The target was a bacterial muconolactone isomerase domain-containing protein.

Target sequence: MKIIALEKEIESFDPKDFQTHSKDEAMQVWELYKSGLIREIYFRDDKNLSVLVLECKDKSEAREILDTLPMVKNNLIDFEIIPLKAYPGFERLFENHK

Starting binder: NKKKNFSKKQQKAFDEAKKFAKVLAPSVEDEETAKEIQKLLEDPNLSFDEFLEIVEVFREAMKGSDSSADLRLLNSIEMRVEIIENN

Predicted complex (target, then binder):
């Protein structure tokens, strides 16, 4: 299923920790992208917070995937997890009834 | 001792924003600009209006940046500026 993960900042941390974990974070994101668990990754245009499109089984697996990220492990960021379902409205375009 | 106009929440946000700015300032490519910013950030009398000028320098410097750490530092600064301006 498709799941949106919206990055949020965690309060009261040392600003240098973003620099400390930056390379390891990028490496783990790359591995998750190559494996297909992260389908898409963006920063918001209005804020420098990431948006992930995940492909996994459910919200619990999404949590496990996100917990592998170094910045999550080190309490620098967290994510709001939003499971998605298919848009149902297109079915009425293919009605073949009288 | 002059009374500040900031609430406790605003003063905490300003102090934190300055802390993040001190970490971000060395990433400004122009060395003289970076040194000037660092000096201003160490001044206990730095006003919020003067700080906003520094933030604008960061916004320009971070355009097209490929550093996720620097972009997140700028976001952390901007979120705290928003707290100050909206409270």
């Amino acid at each position: 299923m498709k799941i949106i993960a919206l990055e949020k900042e965690i309060e009261s941390f040392d600003p240098k920790d973003f620099q400390t974990h930056s390379k390891d974070e990028a490496m783990q994101v790359w591995e998750l992208y190559k494996s297909g668990l992260i389908r898409e990754i963006y920063f918001r245009d209005d804020k420098n917070l990431s948006v992930l499109v995940l492909e996994c089984k459910d919200k619990s697996e999404a949590r496990e995937i996100l917990d592998t990220l170094p910045m999550v492990k080190n309490n620098l960021i967290d994510f709001e997890i939003i499971p998605l379902k298919a848009y149902p409205g297109f079915e009425r375009l293919f009605e073949n009834h009288k | 001792n002059k009374k500040k106009n900031f609430s406790k929440k605003q003063q905490k946000a300003f102090d934190e924003a300055k802390k993040f700015a001190k970490v971000l300032a060395p990433s400004v490519e122009d060395e003289e600009t970076a040194k000037e910013i660092q000096k201003l950030l160490e001044d206990p009398n730095l006003s919020f209006d003067e700080f906003l000028e520094i933030v604008e320098v960061f916004r320009e410097a971070m355009k097209g940046s490929d550093s996720s750490a620097d972009l997140r530092l700028l976001n952390s600064i901007e979120m705290r500026v928003e707290i100050i301006e909206n409270n």

Every structure here was computed, and every change in binding reflects how a structure prediction model scored the interface, with nothing measured.

## Mutant 1: V23Q

We begin in the binder's first helix with V23Q, which was computed to be unfavorable relative to the starting design. A small, branched hydrophobic side chain became a longer, polar one. Neither version could be placed reliably on the target, so no contacts explained the difference. The starting design remained the current lead.

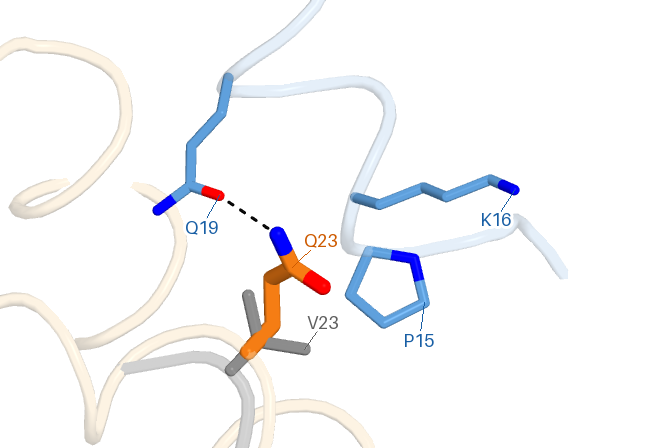
V23Q near target P15, K16 and Q19, with the old side chain in gray, the new one in orange and target residues in blue. Here and below, any dashes link polar atoms that lie close in one sampled model; the text follows the consensus of the predictions, so the two can differ.

## Mutant 2: N75D

Over in the fourth helix, N75D was also inferior by the score. Aspartate kept roughly the shape of asparagine while adding a negative charge. The binder's position was uncertain both before and after, so what that charge met was unknown, and asparagine stayed.

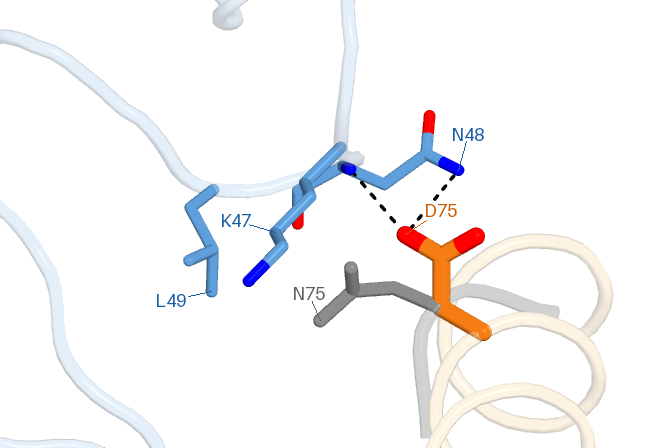
N75D with target K47, N48 and L49.

## Mutant 3: M79R

One helical turn along, M79R was computed to be favorable and became the current lead. With methionine, the model had found no convincing way to dock the binder. With arginine it did, and the new side chain formed a salt bridge to target E9. A positive charge meeting an acidic loop plausibly helped fix the helix in place.

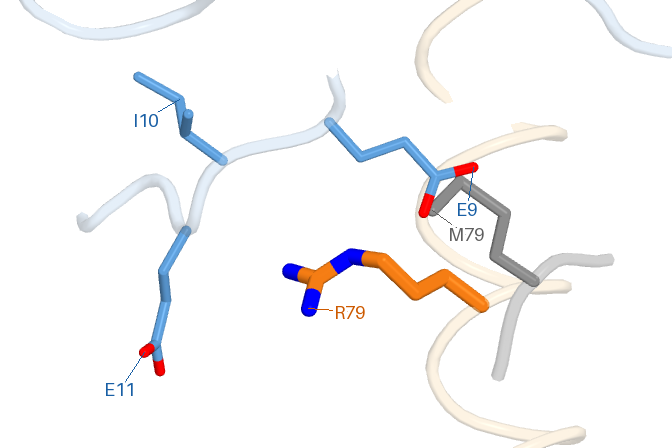
M79R beside target E9, I10 and E11.

## Mutant 4: S68P

Added to that design, S68P was superior by the score and was carried forward. Serine had only grazed target S22 and F43, whereas proline rested against the F43 ring. Notice where this residue sat: at the start of the fourth helix, where proline's restricted backbone is generally well tolerated. It may have steadied the helix entrance while offering a compact nonpolar surface.

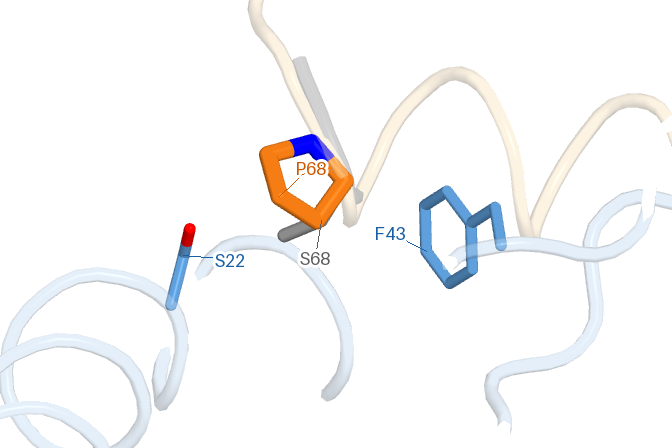
S68P with target S22 and F43.

## Mutant 5: P68V/L71Q

The double mutation P68V/L71Q was computed to be strongly unfavorable. In the current lead, binder P68 and L71 both leaned on target F43, and L71 also touched target N48 and made a backbone hydrogen bond to it. The mutant no longer had a dependable placement. Disturbing the nonpolar cover over F43 was a possible cause, though neither mutation could be blamed alone.

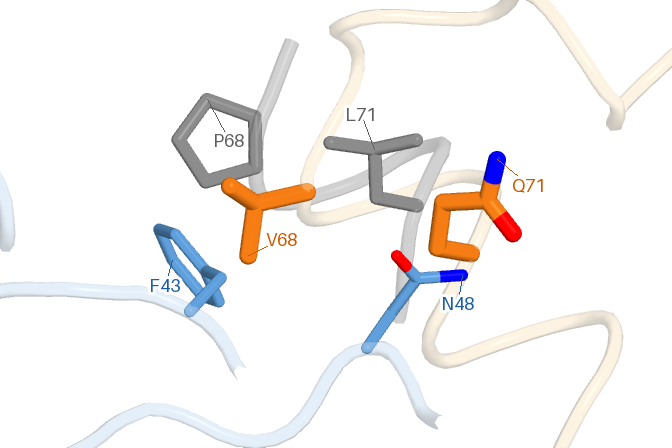
P68V/L71Q around target F43 and N48.

## Mutant 6: S76G

Next came S76G, within the fourth helix, which was superior by the score and joined the current lead. Serine had brushed target F13 and F18, while glycine made only glancing contact with target E9. Those contacts did not explain the gain. Glycine usually costs a helix some stability, but perhaps removing the hydroxyl beside aromatic rings allowed a more comfortable fit.

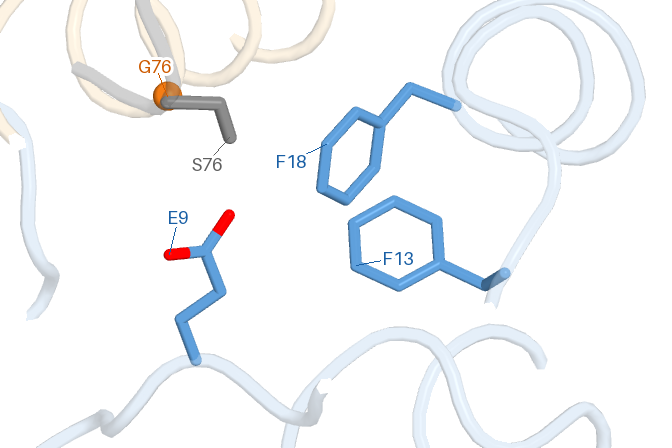
S76G near target E9, F13 and F18.

## Mutant 7: R72E

Reversing a charge in the same helix with R72E gave a mutant that was far inferior by the score. Arginine had formed a salt bridge with target E7 and lain against target F18, F43, M71 and I77. Glutamate kept the F18 contact but put a negative charge near E7.

Nearby, binder L71 lost its backbone hydrogen bond to target N48, while binder N75 gained a bond to the N48 backbone and left target L49. Repulsion and lost packing probably both contributed, and arginine stayed.

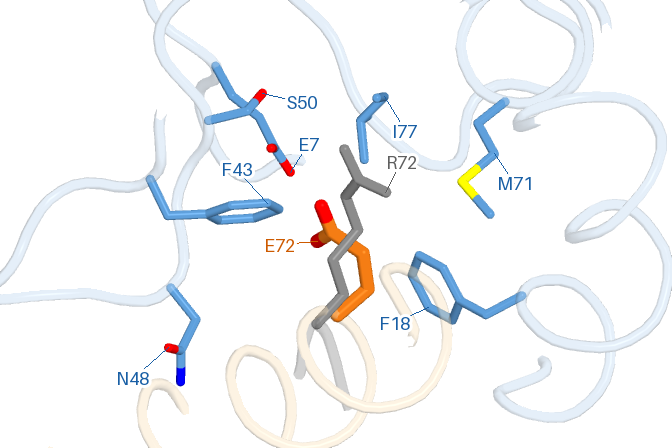
R72E among target E7, F18, F43, M71 and I77.

## Mutant 8: P68L

Back at the helix entrance, P68L was computed to be highly unfavorable. Leucine lay against target F43 just as proline had, so the contacts did not account for the drop. A larger hydrophobic group was no substitute, which suggested that proline's shape or backbone constraint mattered.

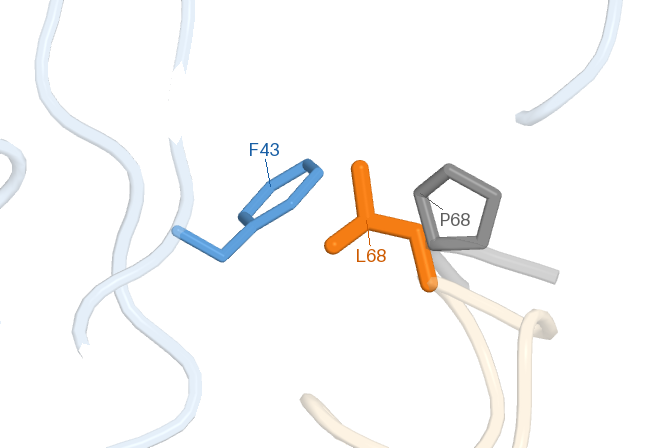
P68L beside target F43.

## Mutant 9: P68E

At the same position, P68E was likewise much inferior by the score. Glutamate still reached target F43, but binder R72 lost its packing against target E7 and I77. So glutamate and leucine both touched the ring, and both fell well short of proline. One reading was that proline helped position the following turn of helix, and it remained in the current lead.

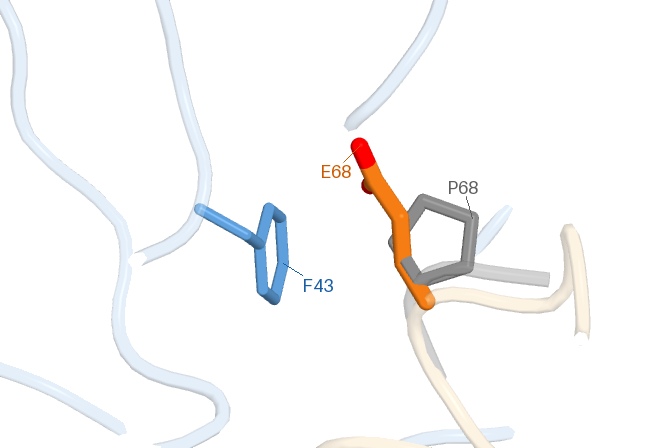
P68E beside target F43.

## Mutant 10: N75Q

Lengthening an amide side chain with N75Q was computed to be favorable, and this became the current lead. Asparagine had contacted target N48 and L49. Glutamine kept those neighbors, reached target E9 and K47, and hydrogen-bonded to both E9 and the N48 backbone. Binder R80 also gained a salt bridge with target E11. The extra methylene apparently let a neutral side chain span the gap between target loops.

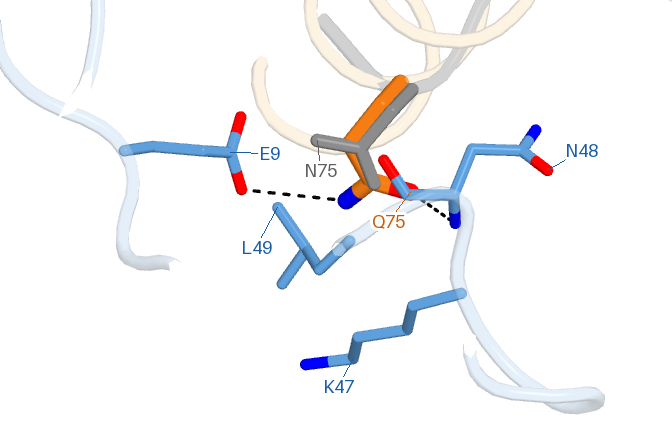
N75Q with target E9, K47, N48 and L49.

## Mutant 11: V23Q

V23Q then returned on this newer background, where it was far inferior by the score. This time we could see its surroundings: valine had nestled against target P15, K16 and Q19. Glutamine kept the backbone hydrogen bond to Q19 but packed only against P15 and K16.

Binder A69 now touched target Q19 and binder D70 hydrogen-bonded to it, while the bridge from binder R80 to target E11 disappeared. The compact valine seemed to seat the first helix better, and it was retained.

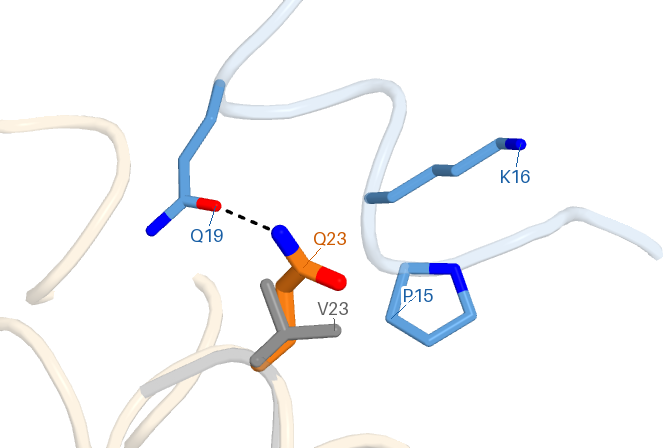
V23Q with target P15, K16 and Q19.

## Mutant 12: F20L

One turn earlier in the first helix, F20L was computed to be markedly unfavorable. Both side chains contacted target F13 and P15, so the immediate partners told us little. Further off, binder R80 lost its salt bridge with target E11 and settled against F13. The broad aromatic ring may have supported that target loop in a way leucine could not.

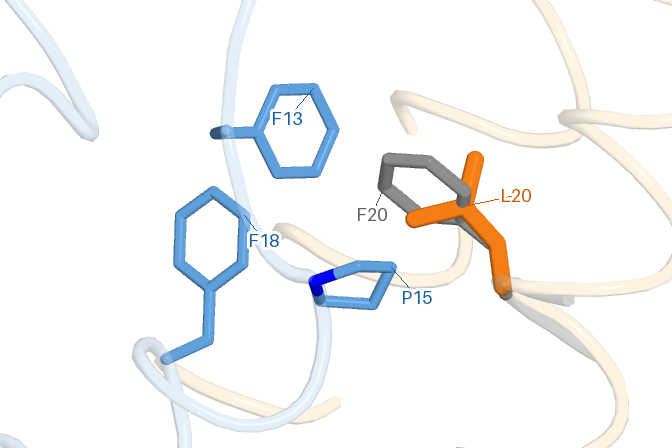
F20L near target F13, P15 and F18.

## Mutant 13: Q75H

With Q75H, the design was much inferior by the score to the current lead. Histidine preserved the hydrogen bond to target E9 and the contacts with target K47, N48 and L49. What it gave up was the packing against E9 and the hydrogen bond to the N48 backbone. A rigid ring presumably could not satisfy both loops as the flexible amide had.

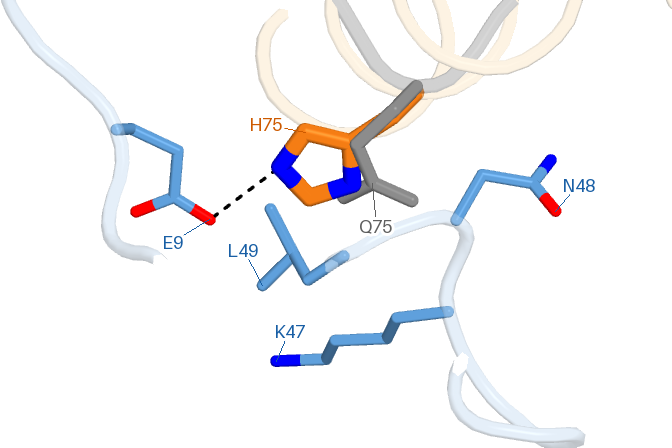
Q75H with target E9, K47, N48 and L49.

## Mutant 14: E42A/S67D

Together, E42A/S67D were computed to be favorable, and both entered the current lead. Binder position 42, in the second helix, had no lasting contact with the target in either form. In the loop before the fourth helix, S67 had none either, but D67 hydrogen-bonded to target S22, and binder A69 came to rest against target Q19.

Aspartate is a good acceptor for a serine hydroxyl and often stabilizes the start of a helix. That made an appealing explanation, but neither mutation was tried alone.

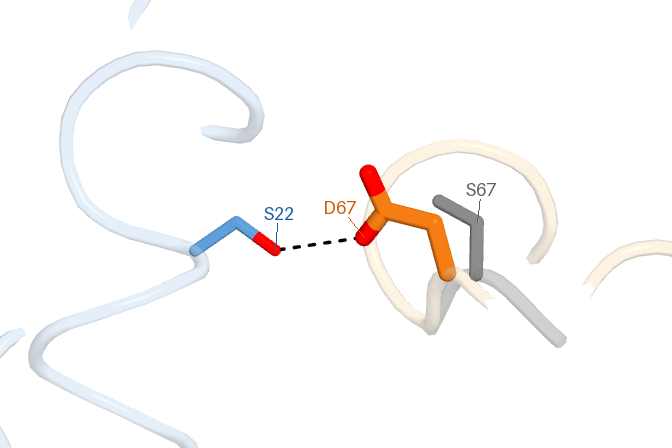
S67D beside target S22.

## Mutant 15: E16Y

In the first helix, E16Y was inferior by the score and was not kept. Glutamate had sat close to target E11, so you might have expected that removing the like charge would help. Tyrosine, however, found no consistent partner on the target. The contacts left this result unexplained.

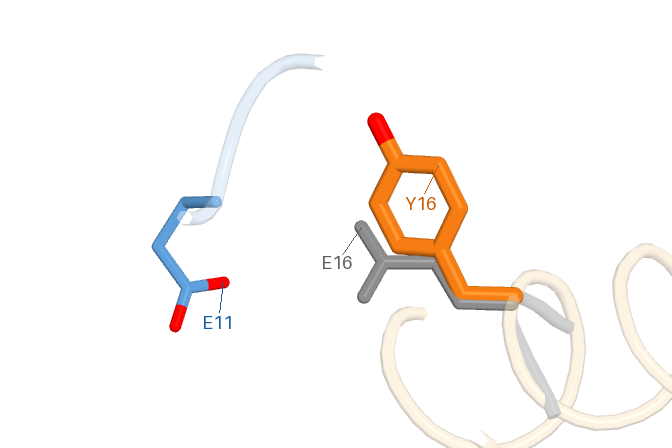
E16Y with target E11.

## Mutant 16: L73A

Trimming a fourth-helix side chain with L73A was computed to be very unfavorable. Leucine had fitted against target P15, F18 and Q19, while alanine scarcely reached F18. Binder A69 also lost target Q19, and binder Q75 lost its hydrogen bond and packing with target E9. The leucine's bulk therefore appeared both to cover a largely nonpolar patch and to keep its neighbors aligned.

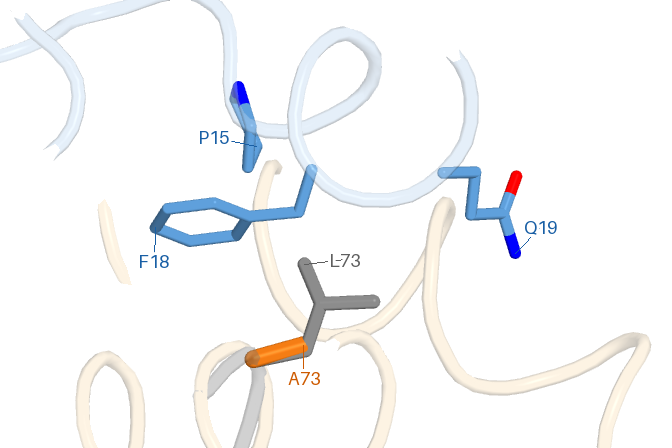
L73A near target P15, F18 and Q19.

## Mutant 17: L71Q/Q75R

The pair L71Q/Q75R was far inferior by the score. At binder position 71, glutamine hydrogen-bonded to target N48 but gave up leucine's contact with target F43. At position 75, arginine kept the bond to the N48 backbone and replaced glutamine's hydrogen bond to target E9 with salt bridges to target E7 and E9. Meanwhile, binder R72 lost its packing against E7, and binder E16 no longer lay near target E11.

The new polar contacts looked attractive, but perhaps could not repay the lost packing. The effects of the individual mutations were not separated, and neither was kept.

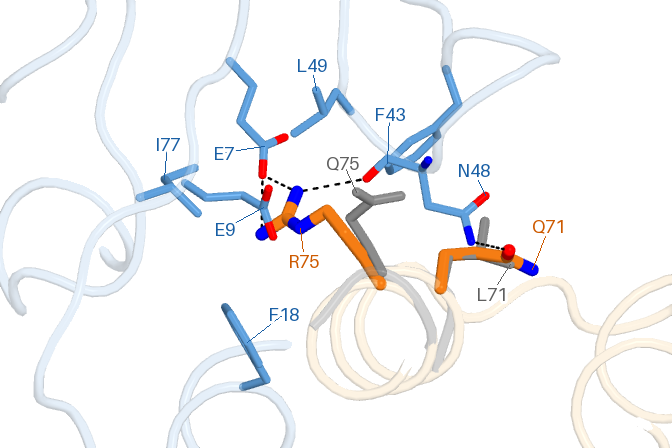
L71Q/Q75R among target E7, E9, F43, N48 and L49.

## Mutant 18: R72V

R72V was computed to be strongly unfavorable. Arginine had paired with target E7 while stretching across target F18, M71 and I77, and with valine the model could no longer position the binder with confidence. Like glutamate earlier, valine lacked both the reach and the positive charge, which suggested that this site suited their combination.

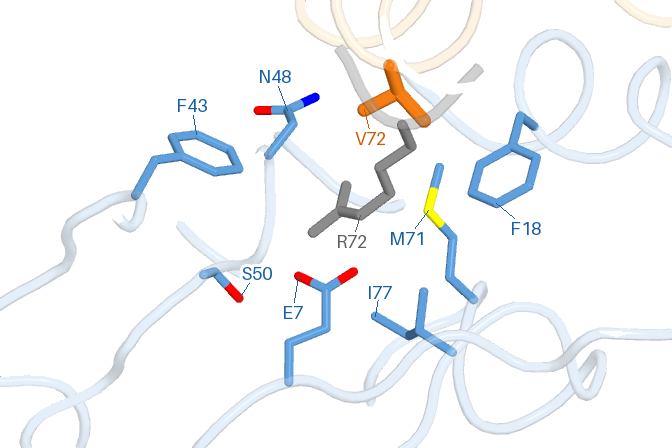
R72V among target E7, F18, M71 and I77.

## The final design and what the predictions favored

The best design overall was mutant 14, carrying E42A/S67D/S68P/N75Q/S76G/M79R. It was far superior to the start by the score, and its interface was predicted with confidence.

Final binder: NKKKNFSKKQQKAFDEAKKFAKVLAPSVEDEETAKEIQKLLADPNLSFDEFLEIVEVFREAMKGSDDPADLRLLQGIERRVEIIENN

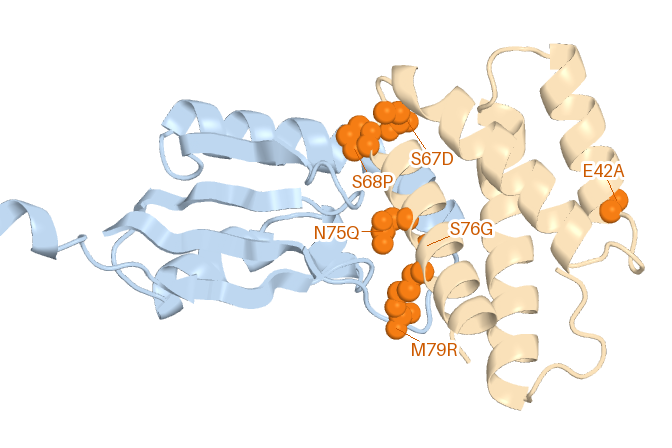
The whole final complex, with the target in pale blue, the binder in pale orange and side chains that differ from the start as orange spheres.

So what did this target want? The predictions favored an interface carried mainly by the binder's fourth helix, with basic and polar groups facing the target's glutamates. Binder R72 paired with target E7 while lying along nonpolar residues, and a flexible, neutral Q75 linked target E9 to the N48 backbone. Binder R79, initially bridged to E9, ended up resting against it and joining binder R80 in salt bridges to target E11.

Nonpolar shape mattered too. The model preferred binder P68 and L71 over target F43, and a full leucine at 73 against target P15, F18 and Q19. From the first helix, it favored aromatic F20 and compact V23 around target P15. Glycine was preferred to serine at binder position 76, and D67, introduced along with A42, supplied a hydrogen bond to target S22.

The predictions argued against an acidic or short side chain at binder position 72, replacing the proline at 68, shrinking 20 or 73, and placing glutamine at 23, tyrosine at 16, or aspartate or histidine at 75. Across the series, they favored new polar contacts when the existing nonpolar packing stayed intact.